Client: The site poses a mixed chemical problem: a greasy patch of phenylalanines and leucines lies beside loops bearing lysines and an aspartate, and one nanobody has to suit both. The target is a bacterial putative zinc ribbon domain-containing protein.

Target sequence: MEKTYKNCQSCGMPLNKDKNGGGTNADGTKSRMFCSKCFENGNFTLPDITVDEMKELVKGKLKEFGFPGFLAGFFTKGIPKLERWKNN

Starting nanobody: QVQLVESGGGLVQAGGSLRLSCAASGFTVDDVDMNWFRRAPGKEREFVAAIPAGSTRTFYTDSVQGRFTISRDHAKNTVSLQMNSLRPEDTAVYYCAALDFDDVSLVLYWGQGTRVTVSA

The two are predicted to dock like this:
Amino acid sequence: MEKTYKNCQSCGMPLNKDKNGGGTNADGTKSRMFCSKCFENGNFTLPDITVDEMKELVKGKLKEFGFPGFLAGFFTKGIPKLERWKNN
Amino acid sequence: QVQLVESGGGLVQAGGSLRLSCAASGFTVDDVDMNWFRRAPGKEREFVAAIPAGSTRTFYTDSVQGRFTISRDHAKNTVSLQMNSLRPEDTAVYYCAALDFDDVSLVLYWGQGTRVTVSA
Repeated sequence: MEKTYKNCQSCGMPLNKDKNGGGTNADGTKSRMFCSKCFENGNFTLPDITVDEMKELVKGKLKEFGFPGFLAGFFTKGIPKLERWKNN
Repeated sequence: QVQLVESGGGLVQAGGSLRLSCAASGFTVDDVDMNWFRRAPGKEREFVAAIPAGSTRTFYTDSVQGRFTISRDHAKNTVSLQMNSLRPEDTAVYYCAALDFDDVSLVLYWGQGTRVTVSA
């Protein structure tokens, strides 16, 4: 009876865009919270990354595309609110 | 498959107006971050305007703020750029771009561009 999320609660990507149907739980079932890039076999693929580092990875890609810094900041300001980062 | 087709470019005198249009297929323009970029002769591509997914908030580069307006037309699945008070330095090929995901990778889809020439 878990809530269904629209976006990966680690990186923010839309879960319906993940062709693998989500990450994998330890029991082999699909995660309803995390995308397949972020979550495998019940573990985060980058378990030690901080929320600030995750924000900088996404901002870096946006700046590489040519977006100005203020817009890259706008696109990433919601990352700290995702479930991965607000739970201890 | 994702496709973006720009139209509405042309030759216009300084101080004039022009409206660019971008027809999208393979996705709904409300669901992705829609953008305009431009490339002036001999220069790198630069950001012009954005309208983020699910939002009515708009963003512009400083040089076009107050002169250009980005908007979506949900019924036609298009994004438009209304360009007023045009200046010769606005001369460029204008590109529609969609920021979205292809599988787990963040990608920026591009149209072929439409040329805008602003004569003095």

Consultant: None of these binders has been made or assayed, so every structure and binding effect is a prediction. Numbering runs sequentially along each chain, with no antibody scheme. At the start, the nanobody's framework residues F37 and F47 lie against target F67, its R45 hydrogen-bonds to the backbone of target F65, and CDR3 spans the greasy and charged regions. Each step is compared with the template, the best design so far.

Client: What does P52E+D100K do? Binder P52 in CDR2 rests on target F74 and F75, and D100 in CDR3 forms a salt bridge with target K17.

Consultant: Predicted binding is much weaker, and no reliable complex emerges. A lysine would probably repel target K17, and a glutamate is costly to bury against aromatic rings, but the two effects cannot be separated.

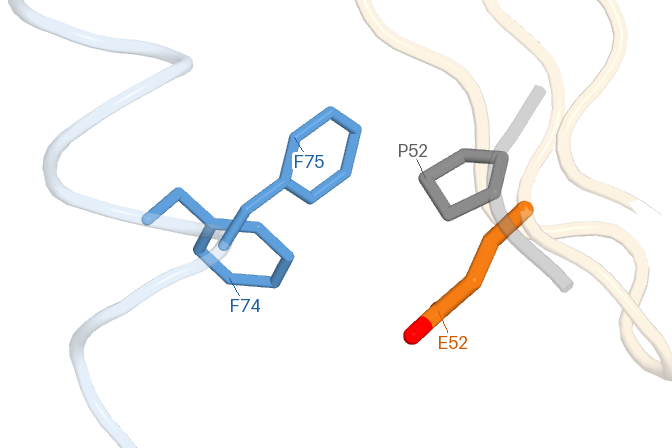
P52E beside target F74 and F75, with the old side chain gray, the new one orange and target residues blue, as in all close-ups. Only one of the repeated predictions is pictured each time, with dashes for its possible hydrogen bonds; the text goes by what most predictions agree on, which may be fewer bonds.

Client: And R57I? This CDR2 arginine leans on target F74, close to the positive charge of target K77.

Consultant: It is predicted to be deleterious, and the binder's placement becomes uncertain. Removing a like charge sounds helpful, but the long arginine may cover F74 in a way that a short, branched isoleucine cannot.

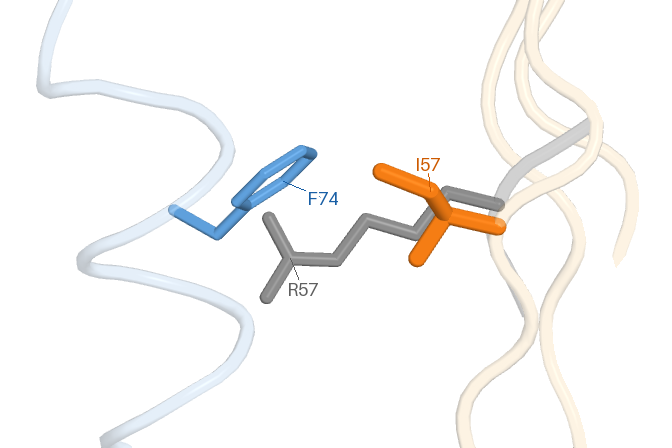
R57I beside target F74.

Client: How about D33L+F59L? D33 in CDR1 touches target F75, while F59 in CDR2 sits against target F70, L71 and F74.

Consultant: That is a large predicted loss, with no dependable structure to inspect. Leucine may cover the aromatic patch less well than F59, or crowd position 33. Either mutation could be responsible.

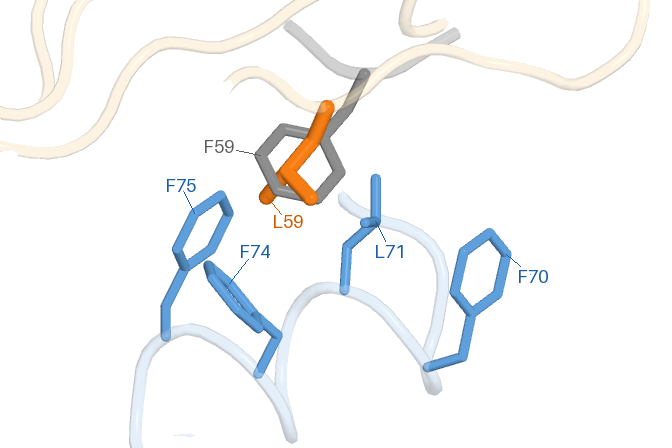
F59L among target F70, L71, F74 and F75.

Client: In CDR3, V104 contacts target M13 and K37, and L106 contacts target L62 and F65. What happens with V104Q+L106I?

Consultant: By the model, this variant is far less likely to bind, and its contacts are unresolved. One hydrophobic contact turns polar while another changes shape, so this step alone cannot assign the cost.

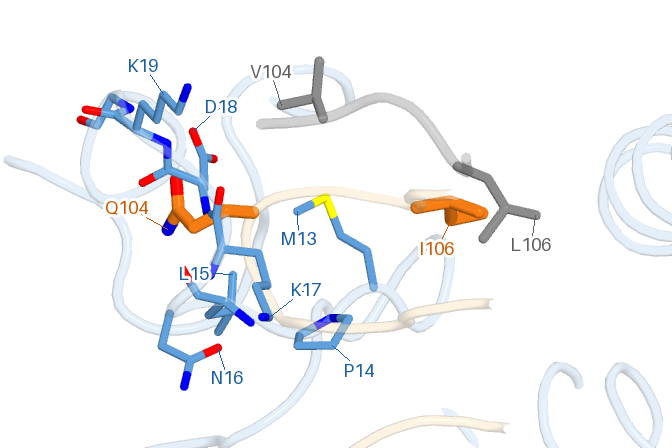
V104Q+L106I superposed on the template, with the target stretch from M13 to N20.

Client: Then what about L106I alone, at that same contact with target L62 and F65?

Consultant: Predicted binding is again much weaker, without a settled arrangement. Isoleucine is about as greasy as leucine but branches nearer the backbone, which suggests that shape matters here. It could account for the previous loss, leaving the effect of V104Q unknown. The starting design is still the template.

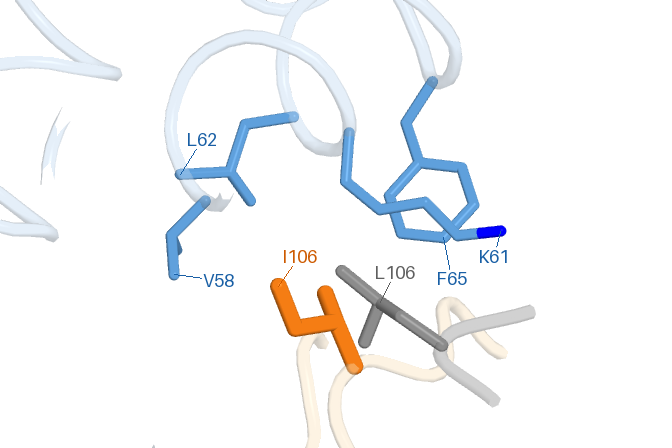
L106I with target V58, K61, L62 and F65.

Client: How does P52N+F101Y fare? P52 lies on target F74 and F75, and F101 in CDR3 lies along target M13, P14 and K17.

Consultant: It is a predicted gain, and both mutations enter the template. Y101 keeps the same partners, while N52 only grazes target F74. Tyrosine's hydroxyl may suit the polar surroundings, or asparagine may ease the CDR2 backbone. The contacts do not show which helps.

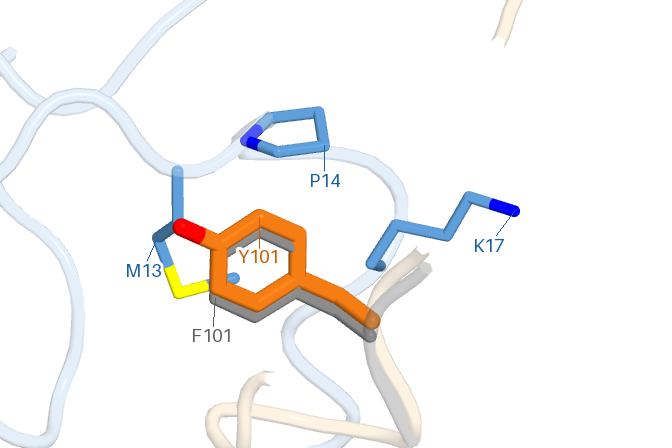
F101Y against target M13, P14 and K17.

Client: What about D103R? D103 in CDR3 rests against target K19 and hydrogen-bonds to its backbone, but sits near the negative charge of target D18.

Consultant: It is predicted to be strongly deleterious, and the model cannot place the binder with confidence. Arginine might pair with D18, but it probably sacrifices the backbone hydrogen bond and brings positive charge toward the target's lysines.

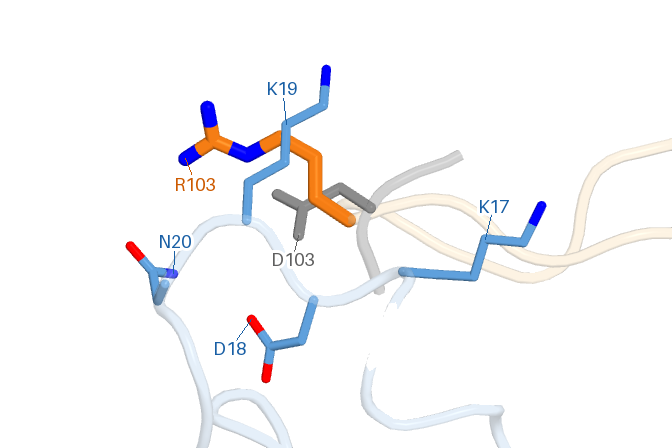
D103R superposed on the template, with target K17, D18, K19 and N20.

Client: Consider N35M+L99T. N35 in CDR1 touches target F67, and L99 in CDR3 nestles among target L62, F65, F67 and F75.

Consultant: The predicted loss is large, and the new contacts cannot be trusted. A small, polar threonine would plausibly underfill that hydrophobic cluster, though the longer methionine could also crowd F67.

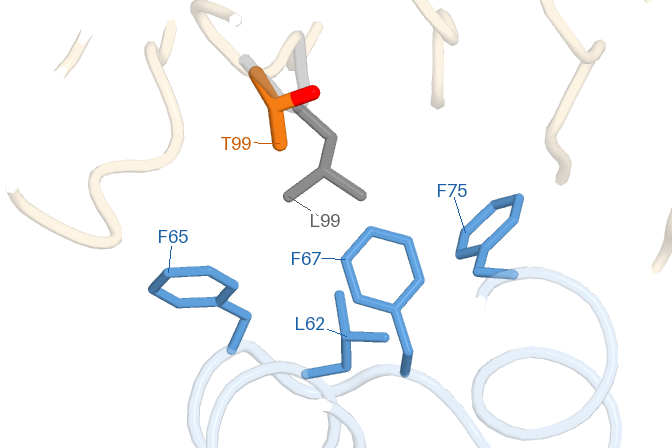
L99T superposed on the template, amid target L62, F65, F67 and F75.

Client: And Y101H+V107I in CDR3? Y101 lies along target M13, P14 and K17, whereas V107 only brushes target F65.

Consultant: Predicted binding is far weaker, with no clear docking geometry. Histidine's smaller, more polar ring may cover M13 and P14 poorly, but the extra bulk at 107 cannot be ruled out.

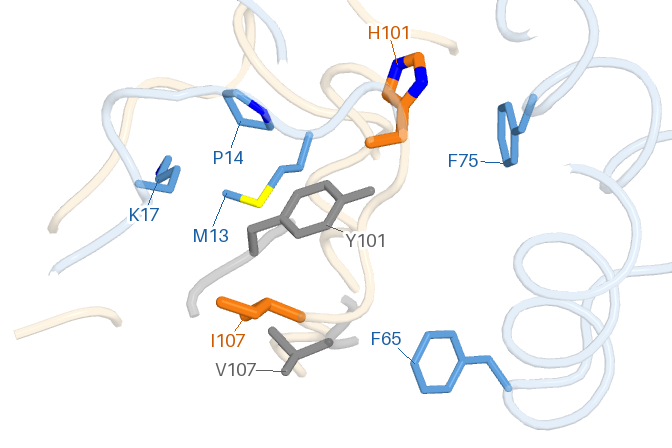
Y101H+V107I superposed on the template, with target M13, P14, K17, F65 and F75.

Client: S105 in CDR3 has no consistent contact with the target. What does S105E do?

Consultant: Predicted binding is stronger, so E105 joins N52 and Y101 in the template. The glutamate forms a salt bridge with target K37. The likely advantage is that it adds a charge pair without giving up an existing contact.

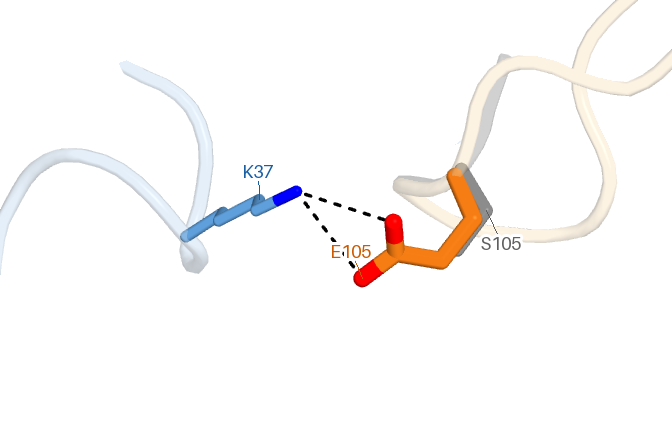
S105E beside target K37.

Client: What of L108Y? This CDR3 leucine sits against target F65 and F67.

Consultant: The model makes it much less likely to bind and offers no convincing complex. Aromatic neighbors do not guarantee room for another ring: tyrosine may be too bulky, or its hydroxyl may be buried without a partner.

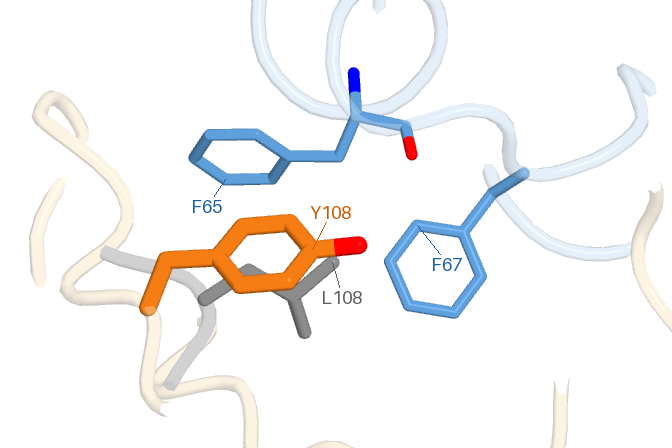
L108Y superposed on the template, with target F65 and F67.

Client: How about R57Y+D103R? R57 contacts target F74 near K77, and D103 holds the backbone of target K19.

Consultant: This pair is a large predicted loss and leaves the binding geometry undefined. D103R was already damaging on an earlier template and may be enough to explain it, so little can be said about tyrosine at 57.

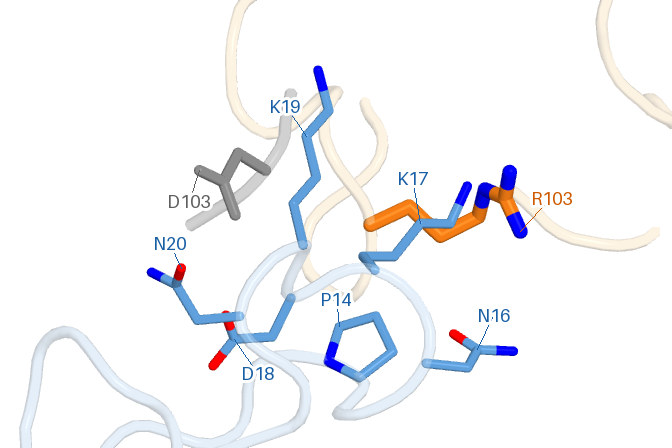
D103R superposed on the template, near target P14 and N16 through N20.

Client: And D100E+V104R? D100 pairs with target K17, and in this template V104 touches target M13, D18 and K37.

Consultant: Together they are predicted to be highly deleterious, with no trustworthy placement. Arginine could crowd the valine's site and repel target K37, while glutamate could disturb the geometry at K17. Their shares are unclear from this step.

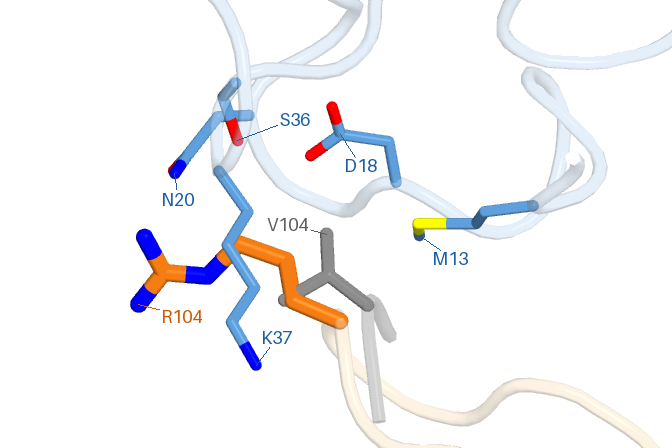
V104R with target M13, D18, N20, S36 and K37.

Client: D102 in CDR3 makes a salt bridge with target K19. What follows from D102N?

Consultant: Predicted binding is weaker. Asparagine keeps only a glancing contact with K19, and the salt bridge is gone. Because the two side chains are nearly the same size, the charge is probably what counts.

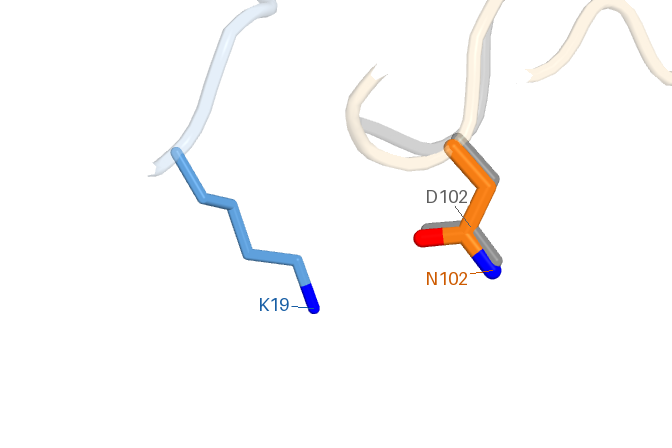
D102N beside target K19.

Client: What does D100E do by itself, where the aspartate pairs with target K17?

Consultant: It brings a large predicted loss, even though E100 still forms the salt bridge. The contacts do not explain that, though the extra methylene might strain the loop. This mutation could also account for the loss with D100E+V104R, so arginine at 104 remains unjudged.

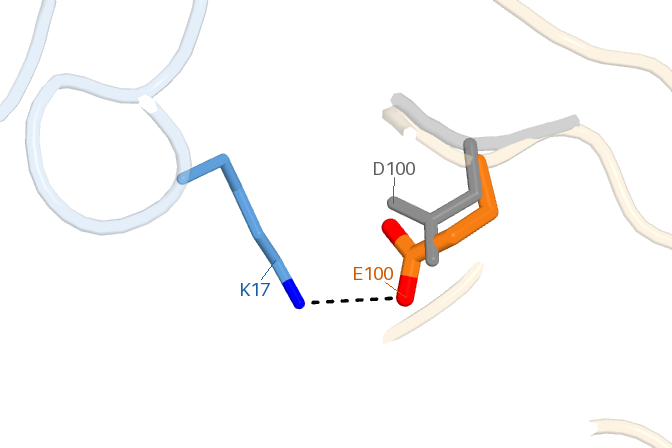
D100E beside target K17.

Client: And F59H, where the phenylalanine meets target F70, L71 and F74?

Consultant: Predicted binding is much weaker. Histidine still reaches L71 and F74 but loses F70. Binder R57 also no longer sits near target K77, which evidently does not compensate. The patch seems to prefer a full nonpolar ring, a reading consistent with the earlier pair containing F59L.

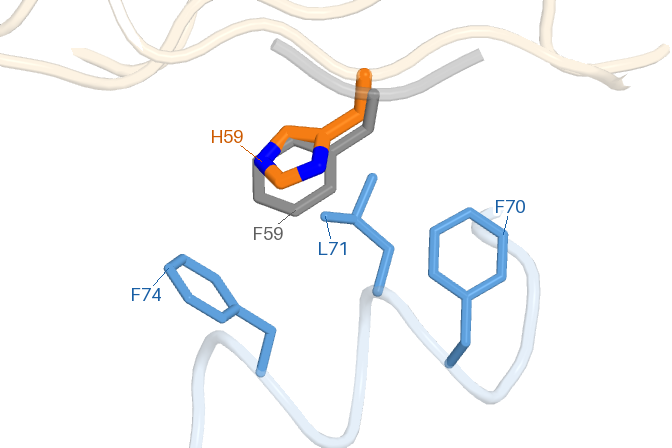
F59H with target F70, L71 and F74.

Client: What about D30N+D33P in CDR1? D30 makes no lasting target contact, and D33 touches target F75.

Consultant: The pair is predicted to be beneficial and goes into the template. P33 lies against F75, and N30 still has no regular partner. Proline may offer that ring a better surface than a carboxylate does, and may stiffen the loop. Both mutations remove a negative charge, however, and neither is isolated.

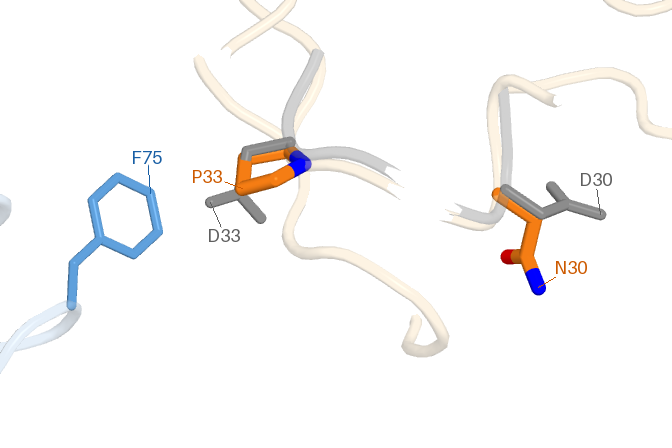
D30N+D33P with target F75.

Client: How does D103E fare? The aspartate sits near target D18, touching target K19 and bonding to its backbone.

Consultant: By the model, it is far less likely to bind. E103 only skims target M13, K17, D18 and K19. The backbone hydrogen bond disappears, as does the neighboring salt bridge from binder D102 to K19. Since arginine also loses here, the short reach of aspartate seems to keep this stretch of CDR3 aligned.

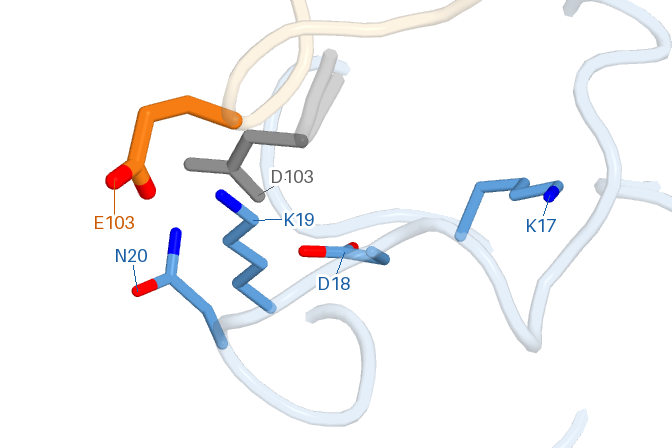
D103E with target K17, D18, K19 and N20.

Client: Which design ranks highest overall?

Consultant: The one carrying D30N+D33P+P52N+F101Y+S105E. Its predicted binding is much stronger than that of the start, and its interface is modelled with confidence.

Final nanobody: QVQLVESGGGLVQAGGSLRLSCAASGFTVNDVPMNWFRRAPGKEREFVAAINAGSTRTFYTDSVQGRFTISRDHAKNTVSLQMNSLRPEDTAVYYCAALDYDDVELVLYWGQGTRVTVSA

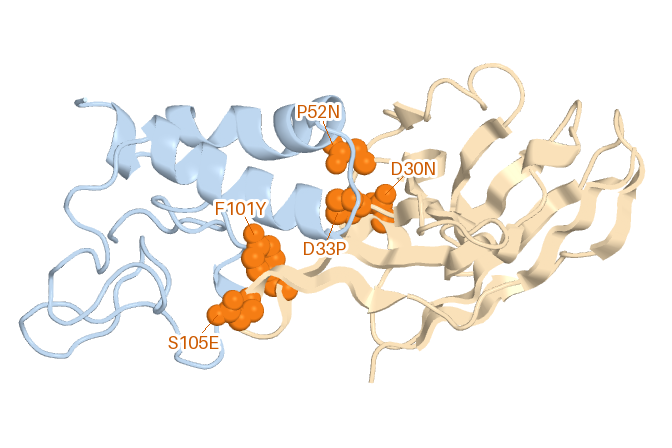
The whole final complex, with the target pale blue, the binder pale orange and side chains that differ from the start as orange spheres.

Client: So what does this target want from a binder?

Consultant: On the greasy patch, the predictions favor closely fitted nonpolar side chains: phenylalanine at binder 59 against target F70, L71 and F74, and leucines at 106 and 108 around target F65. Binder L99 sits in the same cluster, though its evidence comes from a paired mutation. Framework F37 and F47 cover target F67 and are never varied. Arginine is preferred to isoleucine at 57, despite the nearby lysine.

On the charged side, they favor acids facing the lysines: binder D100 with target K17, D102 with K19 and E105 with K37, plus D103 on the backbone of K19. An aromatic ring at binder 101 covers target M13 and P14. Y101 with N52, and P33 with N30, are supported only as pairs.

The predictions argue against lengthening the aspartates at 100 and 103, neutralizing 102, reversing the charge at 103, moving the branch at 106, or placing tyrosine at 108 or histidine at 59. Even conservative swaps at existing contacts can carry a large predicted cost, so length and shape need to match as well as charge.